# Substitutions in an antibody Fv against a DUF3240 protein

The target is a DUF3240 domain-containing protein from Stenotrophomonas pictorum. Every structure and binding outcome here comes from computation, and none from measurement.

Target sequence: MMPRVRLCLTFPRSLEATISDVLIAAPGLPGFTLISVEGHGGDFVNASTAERVRGRMDQRVLWMLVDQEKHQQVLALLRATVVSNLVHWWLEPVLDGGQLA

Starting Fv: VH: DVQLKQSGPGLVQPSQSLSITCTVSGFSLSDYNVHWVRQSPGKGLEWLGVISKHGDTAYNAAFISRLTISKDNSKSQVFFKMNSLQANDTGIYYCGRGGILDAMYYWGQGTSVTVSS VL: DIQMTQTTSSLSASLGDRVTISCRASQDIYEVLNWYQQKPDGTVKLLIYYASRLHSGVPSRFSGSGSGTDYSLTISNLEQEDIATYFCQQAASYPRTFGGGTKLEIK

The predicted pose of the binder on its target:
């Protein structure tokens, strides 16, 4: 039984189509989930209305359930096409999972 | 039809700069990455760098201190500038459009560069 | 940097032959490997991407295979137009790197 992990990515909205297209085009990868989120990176967040509107980043979170060894293949595919230092990734352990039926 | 046309060949004096313009047609620079590769007798094919459809860049670490890639989407032009050329920088320089998994589907005609004293 | 090795620098074969060109990576590249053809006039074309995917318009006599560190390009039924130098290239990591090339000649 290969341990399964959740591969997670965060990235700006502008990279959504590029990253999604790479993962969709690649054979043999599992599906992914994409979530729209509001990012608060690195900056001191002030309460003014104008600064809050300007200071909020429209970001995406993407996750996939993969066998632990397969996450490197996913990263290699992304590195082949995506030119950016704004994509962050990590692995989360998965204790158990499956299709309900 | 997709084309990448490069500025003509050049003779470059040692320690001077090389500038190449890649003018593209048949596609938008906002839709595709553009790569730069050179070919030399001593080192074969070398990947130099890329500018993404979004304007982000990545460079081969061996060239990062002296190489700049930029573009103007409205003019359909990608600009390559490399400083401090020496004799071992002699070769043919190519621009190319990336495709699926960023493979270079289309290559420019090449720019022959000779660095001599 | 990932080193790409094509141990055969030149190859001679007859029309109609099957030829296999090898490419080895210094580490796993997860099949993120492309094959290019450079004609004698200097023009370069993509043949294969993702180790085994045939690029549009490329004749079906070209095929790619491999995994891990070992990859190959196979050309069946060699034709006169196949006189060229063939390069492998990995895109799994920065910088992208190329093999040294295999020059194919037809007797």
């Amino acid at each position: 039984m290969m341990p399964r992990v959740r591969l997670c990515l965060t990235f700006p909205r502008s990279l959504e189509a590029t990253i999604s297209d790479v993962l969709i085009a690649a054979p043999g990868l599992p599906g992914f989930t994409l979530i729209s989120v509001e990012g608060h990176g690195g900056d001191f967040v002030n309460a003014s209305t104008a600064e809050r509107v300007r200071g909020r980043m429209d970001q995406r979170v993407l996750w996939m359930l993969v066998d632990q060894e397969k996450h490197q293949q996913v990263l290699a595919l992304l590195r082949a096409t995506v030119v950016s230092n704004l994509v962050h990734w990590w692995l989360e352990p998965v204790l158990d999972g499956g299709q309900l039926a | 039809d997709v084309q990448l046309k490069q500025s003509g060949p050049g003779l470059v004096q040692p320690s001077q700069s090389l500038s190449i313009t890649c003018t593209v047609s048949g596609f938008s620079l906002s839709d595709y990455n553009v790569h730069w590769v050179r070919q030399s007798p001593g080192k074969g094919l070398e990947w130099l760098g890329v500018i993404s459809k979004h304007g982000d860049t990545a460079y081969n670490a061996a060239f990062i201190s002296r190489l700049t890639i930029s573009k103007d989407n409205s003019k359909s032009q990608v600009f390559f500038k490399m400083n401090s050329l020496q004799a071992n920088d002699t070769g043919i320089y190519y621009c190319g459009r990336g495709g699926i998994l960023d493979a270079m589907y289309y290559w420019g005609q090449g720019t022959s560069v000779t660095v001599s004293s | 940097d990932i080193q790409m090795t094509q141990t055969t620098s030149s190859l001679s074969a007859s029309l109609g032959d099957r030829v296999t060109i090898s490419c080895r990576a210094s580490q796993d590249i997860y099949e993120v490997l492309n094959w290019y053809q450079q004609k004698p006039d200097g023009t370069v074309k993509l043949l294969i991407y993702y180790a085994s995917r045939l690029h549009s318009g490329v004749p079906s006599r070209f095929s790619g295979s491999g995994s891990g560190t070992d990859y190959s390009l196979t050309i069946s039924n060699l034709e006169q137009e196949d006189i060229a130098t063939y390069f492998c290239q990995q895109a799994a990591s920065y910088p992208r790197t190329f093999g040294g090339g295999t020059k194919l000649e037809i007797k």

Residues are numbered sequentially along each chain. Binder residues are marked VH or VL, and all others belong to the target.

The starting design, our first lead, sits over the target helix running from Gln72 to Thr81. VL Tyr30, Val32, Tyr50 and Ala91 and VH Leu101 and Asp102 line this helix, while VL Arg96 and VH Asn33 hydrogen-bond to the backbone at its end. CDR-H2 covers Val83 in the following loop and reaches Ser14, Leu15 and Thr18 on another helix.

## 1. VH K53E

VH K53E is predicted to weaken binding sharply. In the current lead, VH Lys53 in CDR-H2 lies against Thr18 and hydrogen-bonds to it. Glutamate is shorter and reverses the charge, either of which could be responsible, but the variant has no reliable pose to inspect.

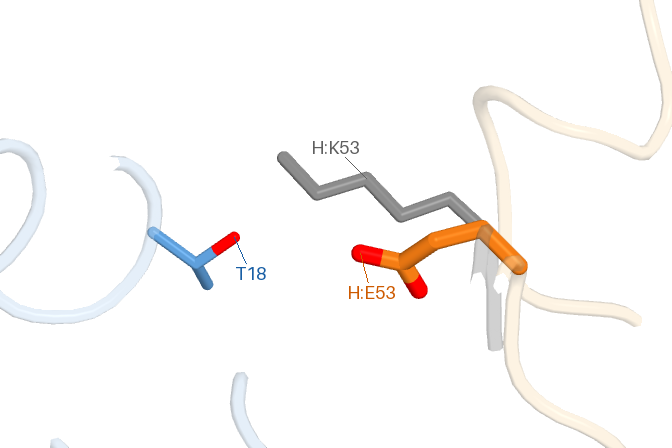
VH K53E beside Thr18, with the old side chain gray, the new one orange and target residues blue. These views use one predicted model apiece and draw its polar contacts as dashes; some don't hold up in repeat predictions, and the text doesn't count them.

## 2. VH L101A / VL Y50L

In simulations of the complex, the VH L101A / VL Y50L variant is predicted to bind far less favorably than the current lead. VH Leu101 in CDR-H3 and VL Tyr50 in CDR-L2 both rest on Leu77, and the tyrosine also meets Pro27 and hydrogen-bonds to Gln73. No dependable pose emerges. Shrinking both side chains probably uncovers this hydrophobic patch, though their effects cannot be separated.

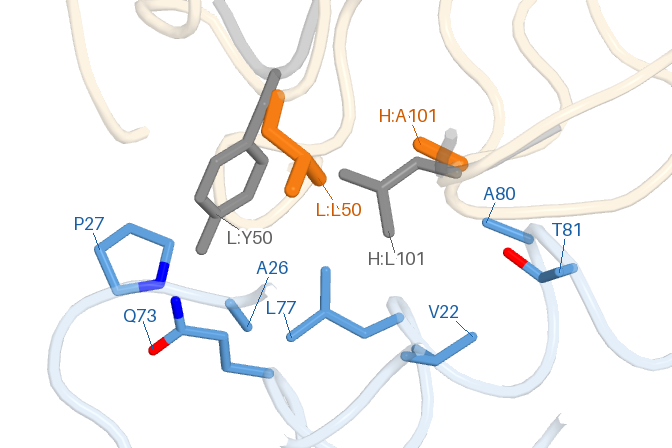
VH L101A and VL Y50L among target residues including Pro27, Gln73 and Leu77.

## 3. VL V32Y

Compared with the current lead, the binder carrying VL V32Y shows essentially no change in predicted affinity. In CDR-L1, valine contacts Ala76, whereas tyrosine spans Ala76, Leu77 and Ala80. VL Tyr94 also gains packing against Arg79, but VH Asn33 loses its bond to Thr81, and VH Lys53 and Asp56 lose packing. These changes may cancel, and we keep valine.

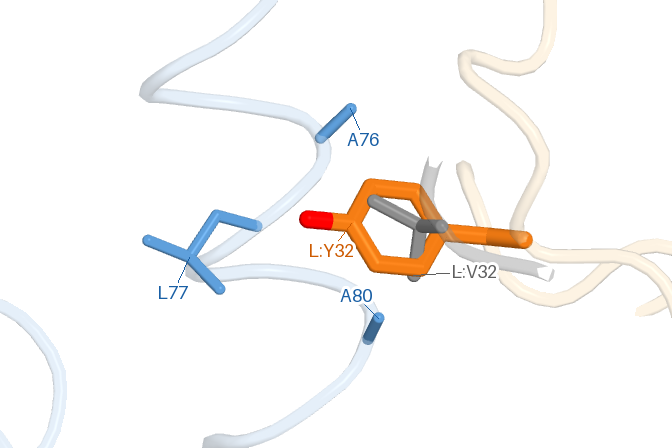
VL V32Y with Ala76, Leu77 and Ala80.

## 4. VL R53K

VL R53K leaves predicted binding about the same. VL Arg53 in CDR-L2 leans on Pro27, while lysine keeps the positive charge but makes no lasting contact. The Pro27 contact seems to contribute little, and the lead stands.

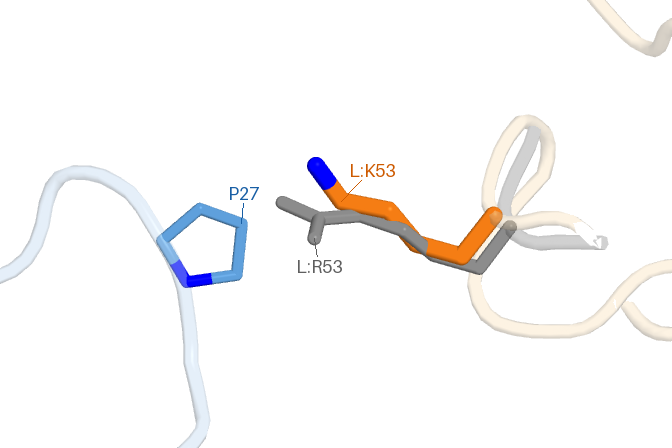
VL R53K near Pro27.

## 5. VH A58S

The modelled VH A58S variant binds about as favorably as the current lead. Alanine and serine both only graze Val83 from CDR-H2. The added hydroxyl finds no target partner, and we do not keep it.

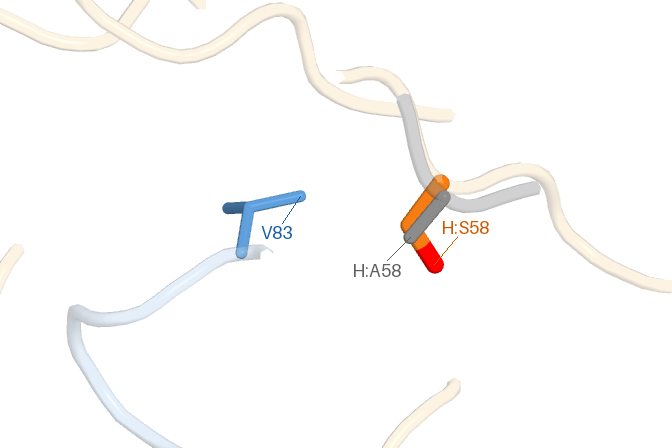
VH A58S near Val83.

## 6. VH N33S

Relative to the current lead, VH N33S brings a large loss of predicted affinity, and the complex cannot be placed with confidence. VH Asn33 in CDR-H1 hydrogen-bonds to the Thr81 backbone, which serine may be too short to reach. Yet variant 3 loses that bond without penalty, so asparagine may also fill space or support neighboring loops.

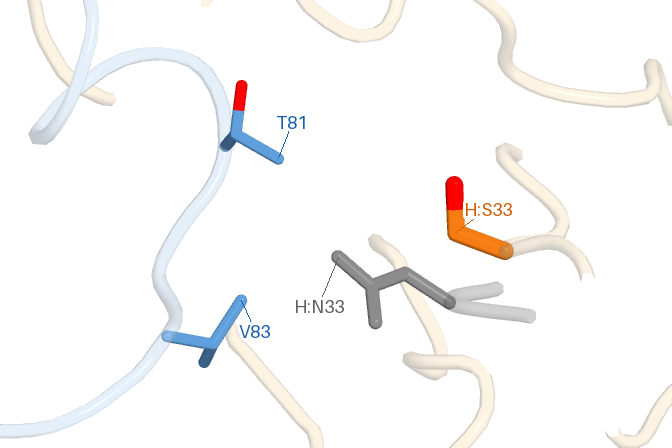
VH N33S with Thr81 and Val83.

## 7. VL Y94W

VL Y94W has no clear effect on computed binding. VL Tyr94 in CDR-L3 brushes Arg79, Val82 and Val83, and the larger tryptophan settles against Val83. The firmer contact brings no evident benefit, so tyrosine stays.

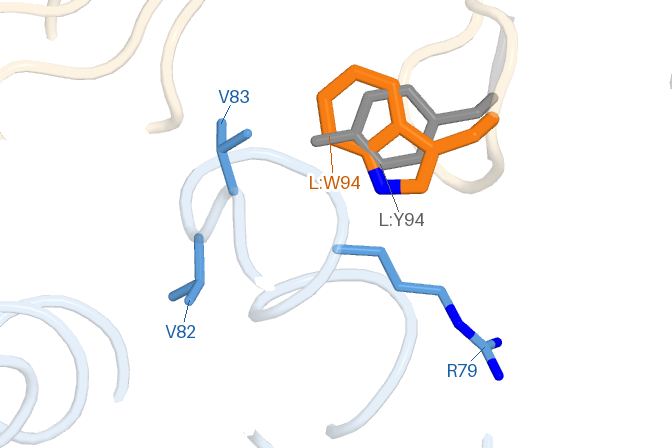
VL Y94W with Arg79, Val82 and Val83.

## 8. VH D102N

In simulation, the VH D102N variant is expected to bind about as well as the current lead. Aspartate in CDR-H3 rests against Thr81. Asparagine, whose neutral amide can donate hydrogen bonds, bonds to the backbone of Ala80 and Thr81. VH Leu101, VL Ala91 and VL Tyr94 also gain contacts nearby, but VH Asn33 loses its Thr81 bond, and VH Lys53 and His54 loosen from Thr18. This looks like an even trade, and the lead is unchanged.

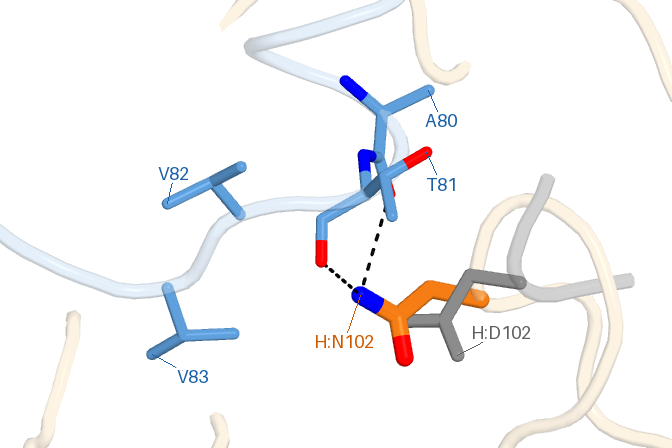
VH D102N with Ala80, Thr81, Val82 and Val83.

## 9. VH L101F / VL Y50A

Against the current lead, the binder carrying VH L101F / VL Y50A loses predicted affinity. Phenylalanine extends the Leu77 contact to Ala26 and Ala80, with a backbone hydrogen bond to Thr81, and neighboring CDR-H3 residues gain contacts. Alanine, however, gives up everything VL Tyr50 touched. VH His54 also loses its Thr18 bond, and VL Arg96 its packing on Ala80. The losses seem to outweigh the gains, though neither substitution is tested alone.

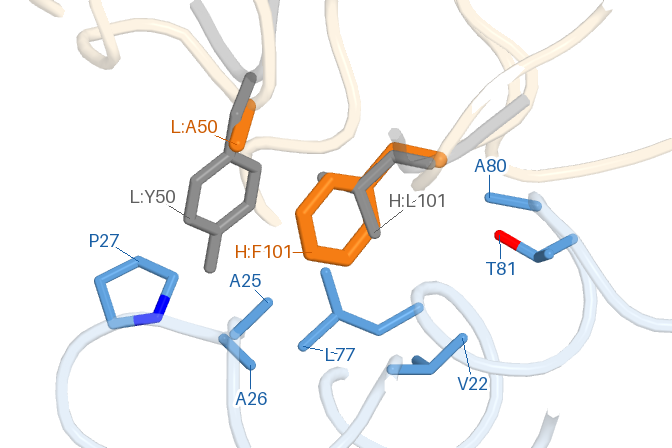
VH L101F and VL Y50A among target residues including Ala26, Pro27, Leu77, Ala80 and Thr81.

## 10. VH T57Q / VL Y30I

VH T57Q / VL Y30I is expected to weaken binding greatly, and yields no trustworthy pose. VH Thr57 in CDR-H2 only skims Val83, whereas VL Tyr30 in CDR-L1 lies across Gln72, Gln73 and Ala76. Replacing that broad ring with a branched side chain is the likelier cause, but the pair cannot establish this.

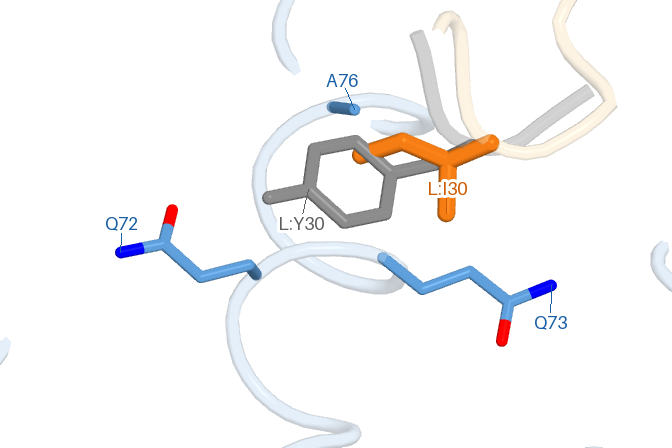
VL Y30I with Gln72, Gln73 and Ala76.

## 11. VL A91T

The VL A91T variant is predicted to bind more favorably than the current lead. Alanine in CDR-L3 packs against Ala80, while threonine only lightly touches Ala76, Arg79 and Ala80, so its own contacts do not explain the gain.

Nearby, VH Leu101 and Asp102 now pack against Ala80, and VH Asp102 forms a backbone-to-backbone hydrogen bond with it. The contacts of VH Asp102 with Thr81 and VL Arg53 with Pro27 disappear, as does the bond from VL Tyr50 to Gln73. Threonine may help by reseating CDR-H3 on the helix. This variant becomes the lead.

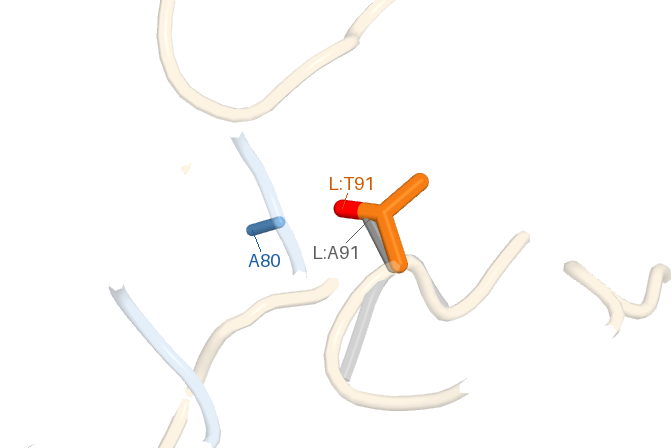
VL A91T beside Ala80.

## 12. VL Y30G

Compared with the current lead, the binder carrying VL Y30G shows a steep drop in predicted affinity, with no reliable pose. Glycine removes the ring covering Gln72, Gln73 and Ala76 and may make CDR-L1 more flexible. Together with variant 10, this suggests the helix needs a broad side chain here.

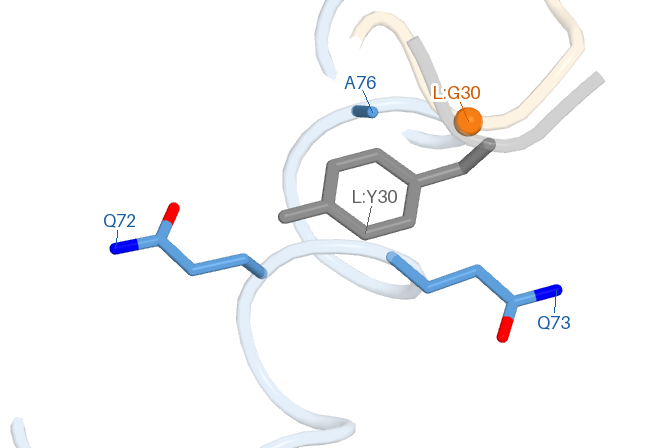
VL Y30G with Gln72, Gln73 and Ala76.

## 13. VL R96I

VL R96I severely weakens predicted binding and leaves the pose uncertain. VL Arg96 in CDR-L3 packs against Ala80 and hydrogen-bonds to the backbone at Arg79 and Ala80. Helix ends expose carbonyl oxygens that suit a positively charged donor, a role isoleucine cannot fill.

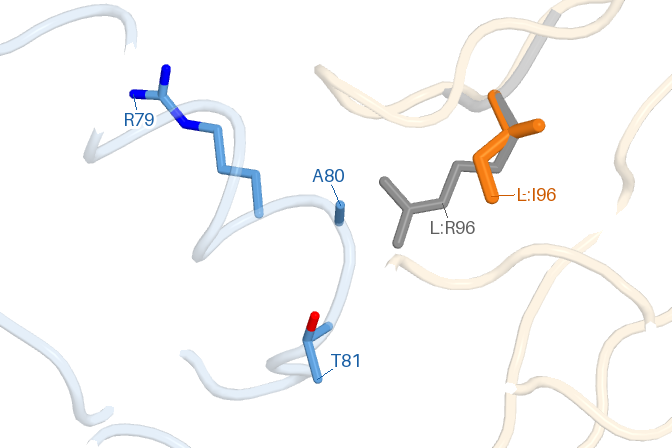
VL R96I laid onto the earlier design's pose, with Arg79, Ala80 and Thr81.

## 14. VL R96V

The VL R96V variant is computed to bind much less favorably than the current lead, again without a dependable pose. Valine, like isoleucine, lacks arginine's reach, charge and side-chain donors. Hydrophobic packing alone apparently cannot replace its bonds to the helix end.

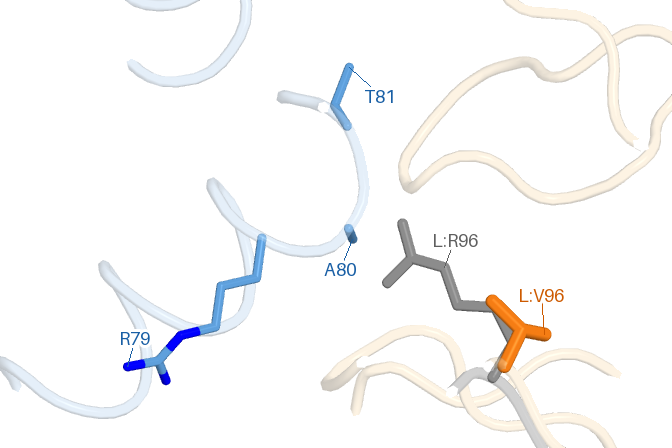
VL R96V with Arg79, Ala80 and Thr81.

## 15. VL V32I

Relative to the current lead, the binder carrying VL V32I gains predicted affinity. In the lead, valine only grazes Ala76, Leu77 and Ala80. With one more carbon, isoleucine packs against all three, although VH His54 loses Leu15 and VL Tyr50 loses Leu77. It seems to fill a small hydrophobic gap. Tyrosine reached the same residues without benefit, perhaps because of its bulk, though on an earlier background. We carry VL V32I forward.

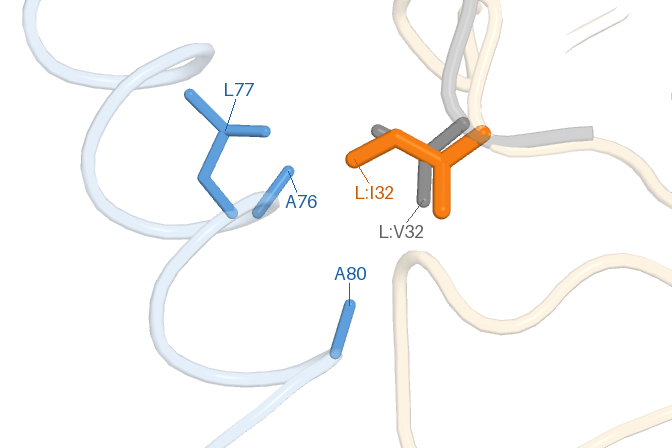
VL V32I with Ala76, Leu77 and Ala80.

## 16. VH A58K / VH D102N

VH A58K / VH D102N is predicted to strengthen binding. Where alanine barely reached Val83, the long lysine hydrogen-bonds to Asn85. VH Asn102 bonds to the backbone of both Ala80 and Thr81, whereas aspartate engaged Ala80. VH His54 and VL Arg96 regain bonds to the backbone of Ser14 and Ala80, respectively.

The added hydrogen bonds plausibly explain the gain. VH D102N alone was neutral on the starting design, but the background has since changed, so neither substitution can take sole credit. Both join the lead.

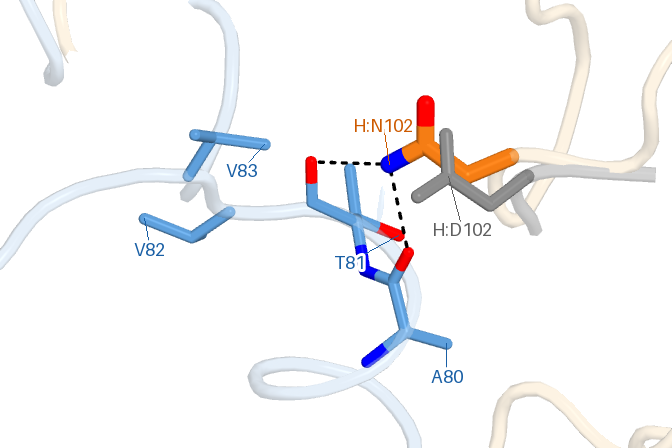
VH D102N with Ala80, Thr81, Val82 and Val83.

## 17. VL R53K

In simulation, the VL R53K variant is expected to bind about as favorably as the current lead. Arginine has by now left Pro27, and neither it nor lysine holds a target contact. As in variant 4, the exchange seems immaterial, and arginine stays.

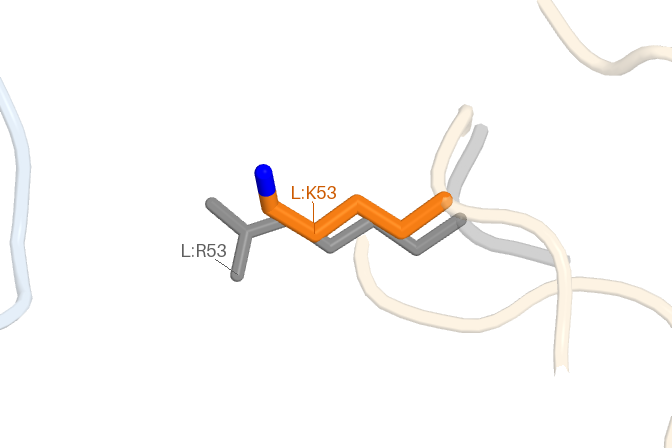
VL R53K, with no target residue close enough to be drawn.

## The final design

The best design is variant 16, carrying VH A58K/D102N and VL V32I/A91T. Its modelled interface is confident, and it is predicted to bind far better than the start.

Final Fv: VH: DVQLKQSGPGLVQPSQSLSITCTVSGFSLSDYNVHWVRQSPGKGLEWLGVISKHGDTKYNAAFISRLTISKDNSKSQVFFKMNSLQANDTGIYYCGRGGILNAMYYWGQGTSVTVSS VL: DIQMTQTTSSLSASLGDRVTISCRASQDIYEILNWYQQKPDGTVKLLIYYASRLHSGVPSRFSGSGSGTDYSLTISNLEQEDIATYFCQQTASYPRTFGGGTKLEIK

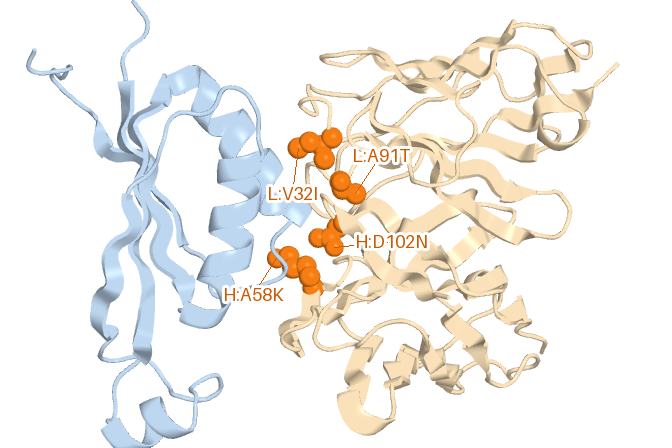
The final complex, with the target pale blue, the binder pale orange and side chains that differ from the start as orange spheres.

## What this target wants

The predictions favor close coverage of the helix from Gln72 to Thr81. A broad ring at VL Tyr30 covers Gln72, Gln73 and Ala76, and in the final design also hydrogen-bonds to Gln72. Medium aliphatic side chains, VL Ile32 and VH Leu101, suit the hydrophobic face around Ala80, and threonine is preferred to alanine at VL position 91, probably indirectly.

At the helix end, the models favor hydrogen-bond donors facing the backbone, most clearly VL Arg96, joined by VH Asn102. In the following loop, VL Tyr94 bonds to the Val82 backbone, VH Val50, Ser52 and Asp56 surround Val83, and VH Lys58 reaches Asn85. VH His54 adds a bond to the Ser14 backbone.

The predictions argue against short hydrophobic residues at VL position 96, removing the VL Tyr30 ring, serine at VH position 33 and glutamate at VH position 53. Shrinking VL Tyr50 also looks risky, though it was only tried alongside changes to VH Leu101. Extra aromatic bulk at VL positions 32 and 94 adds packing without improving predicted binding.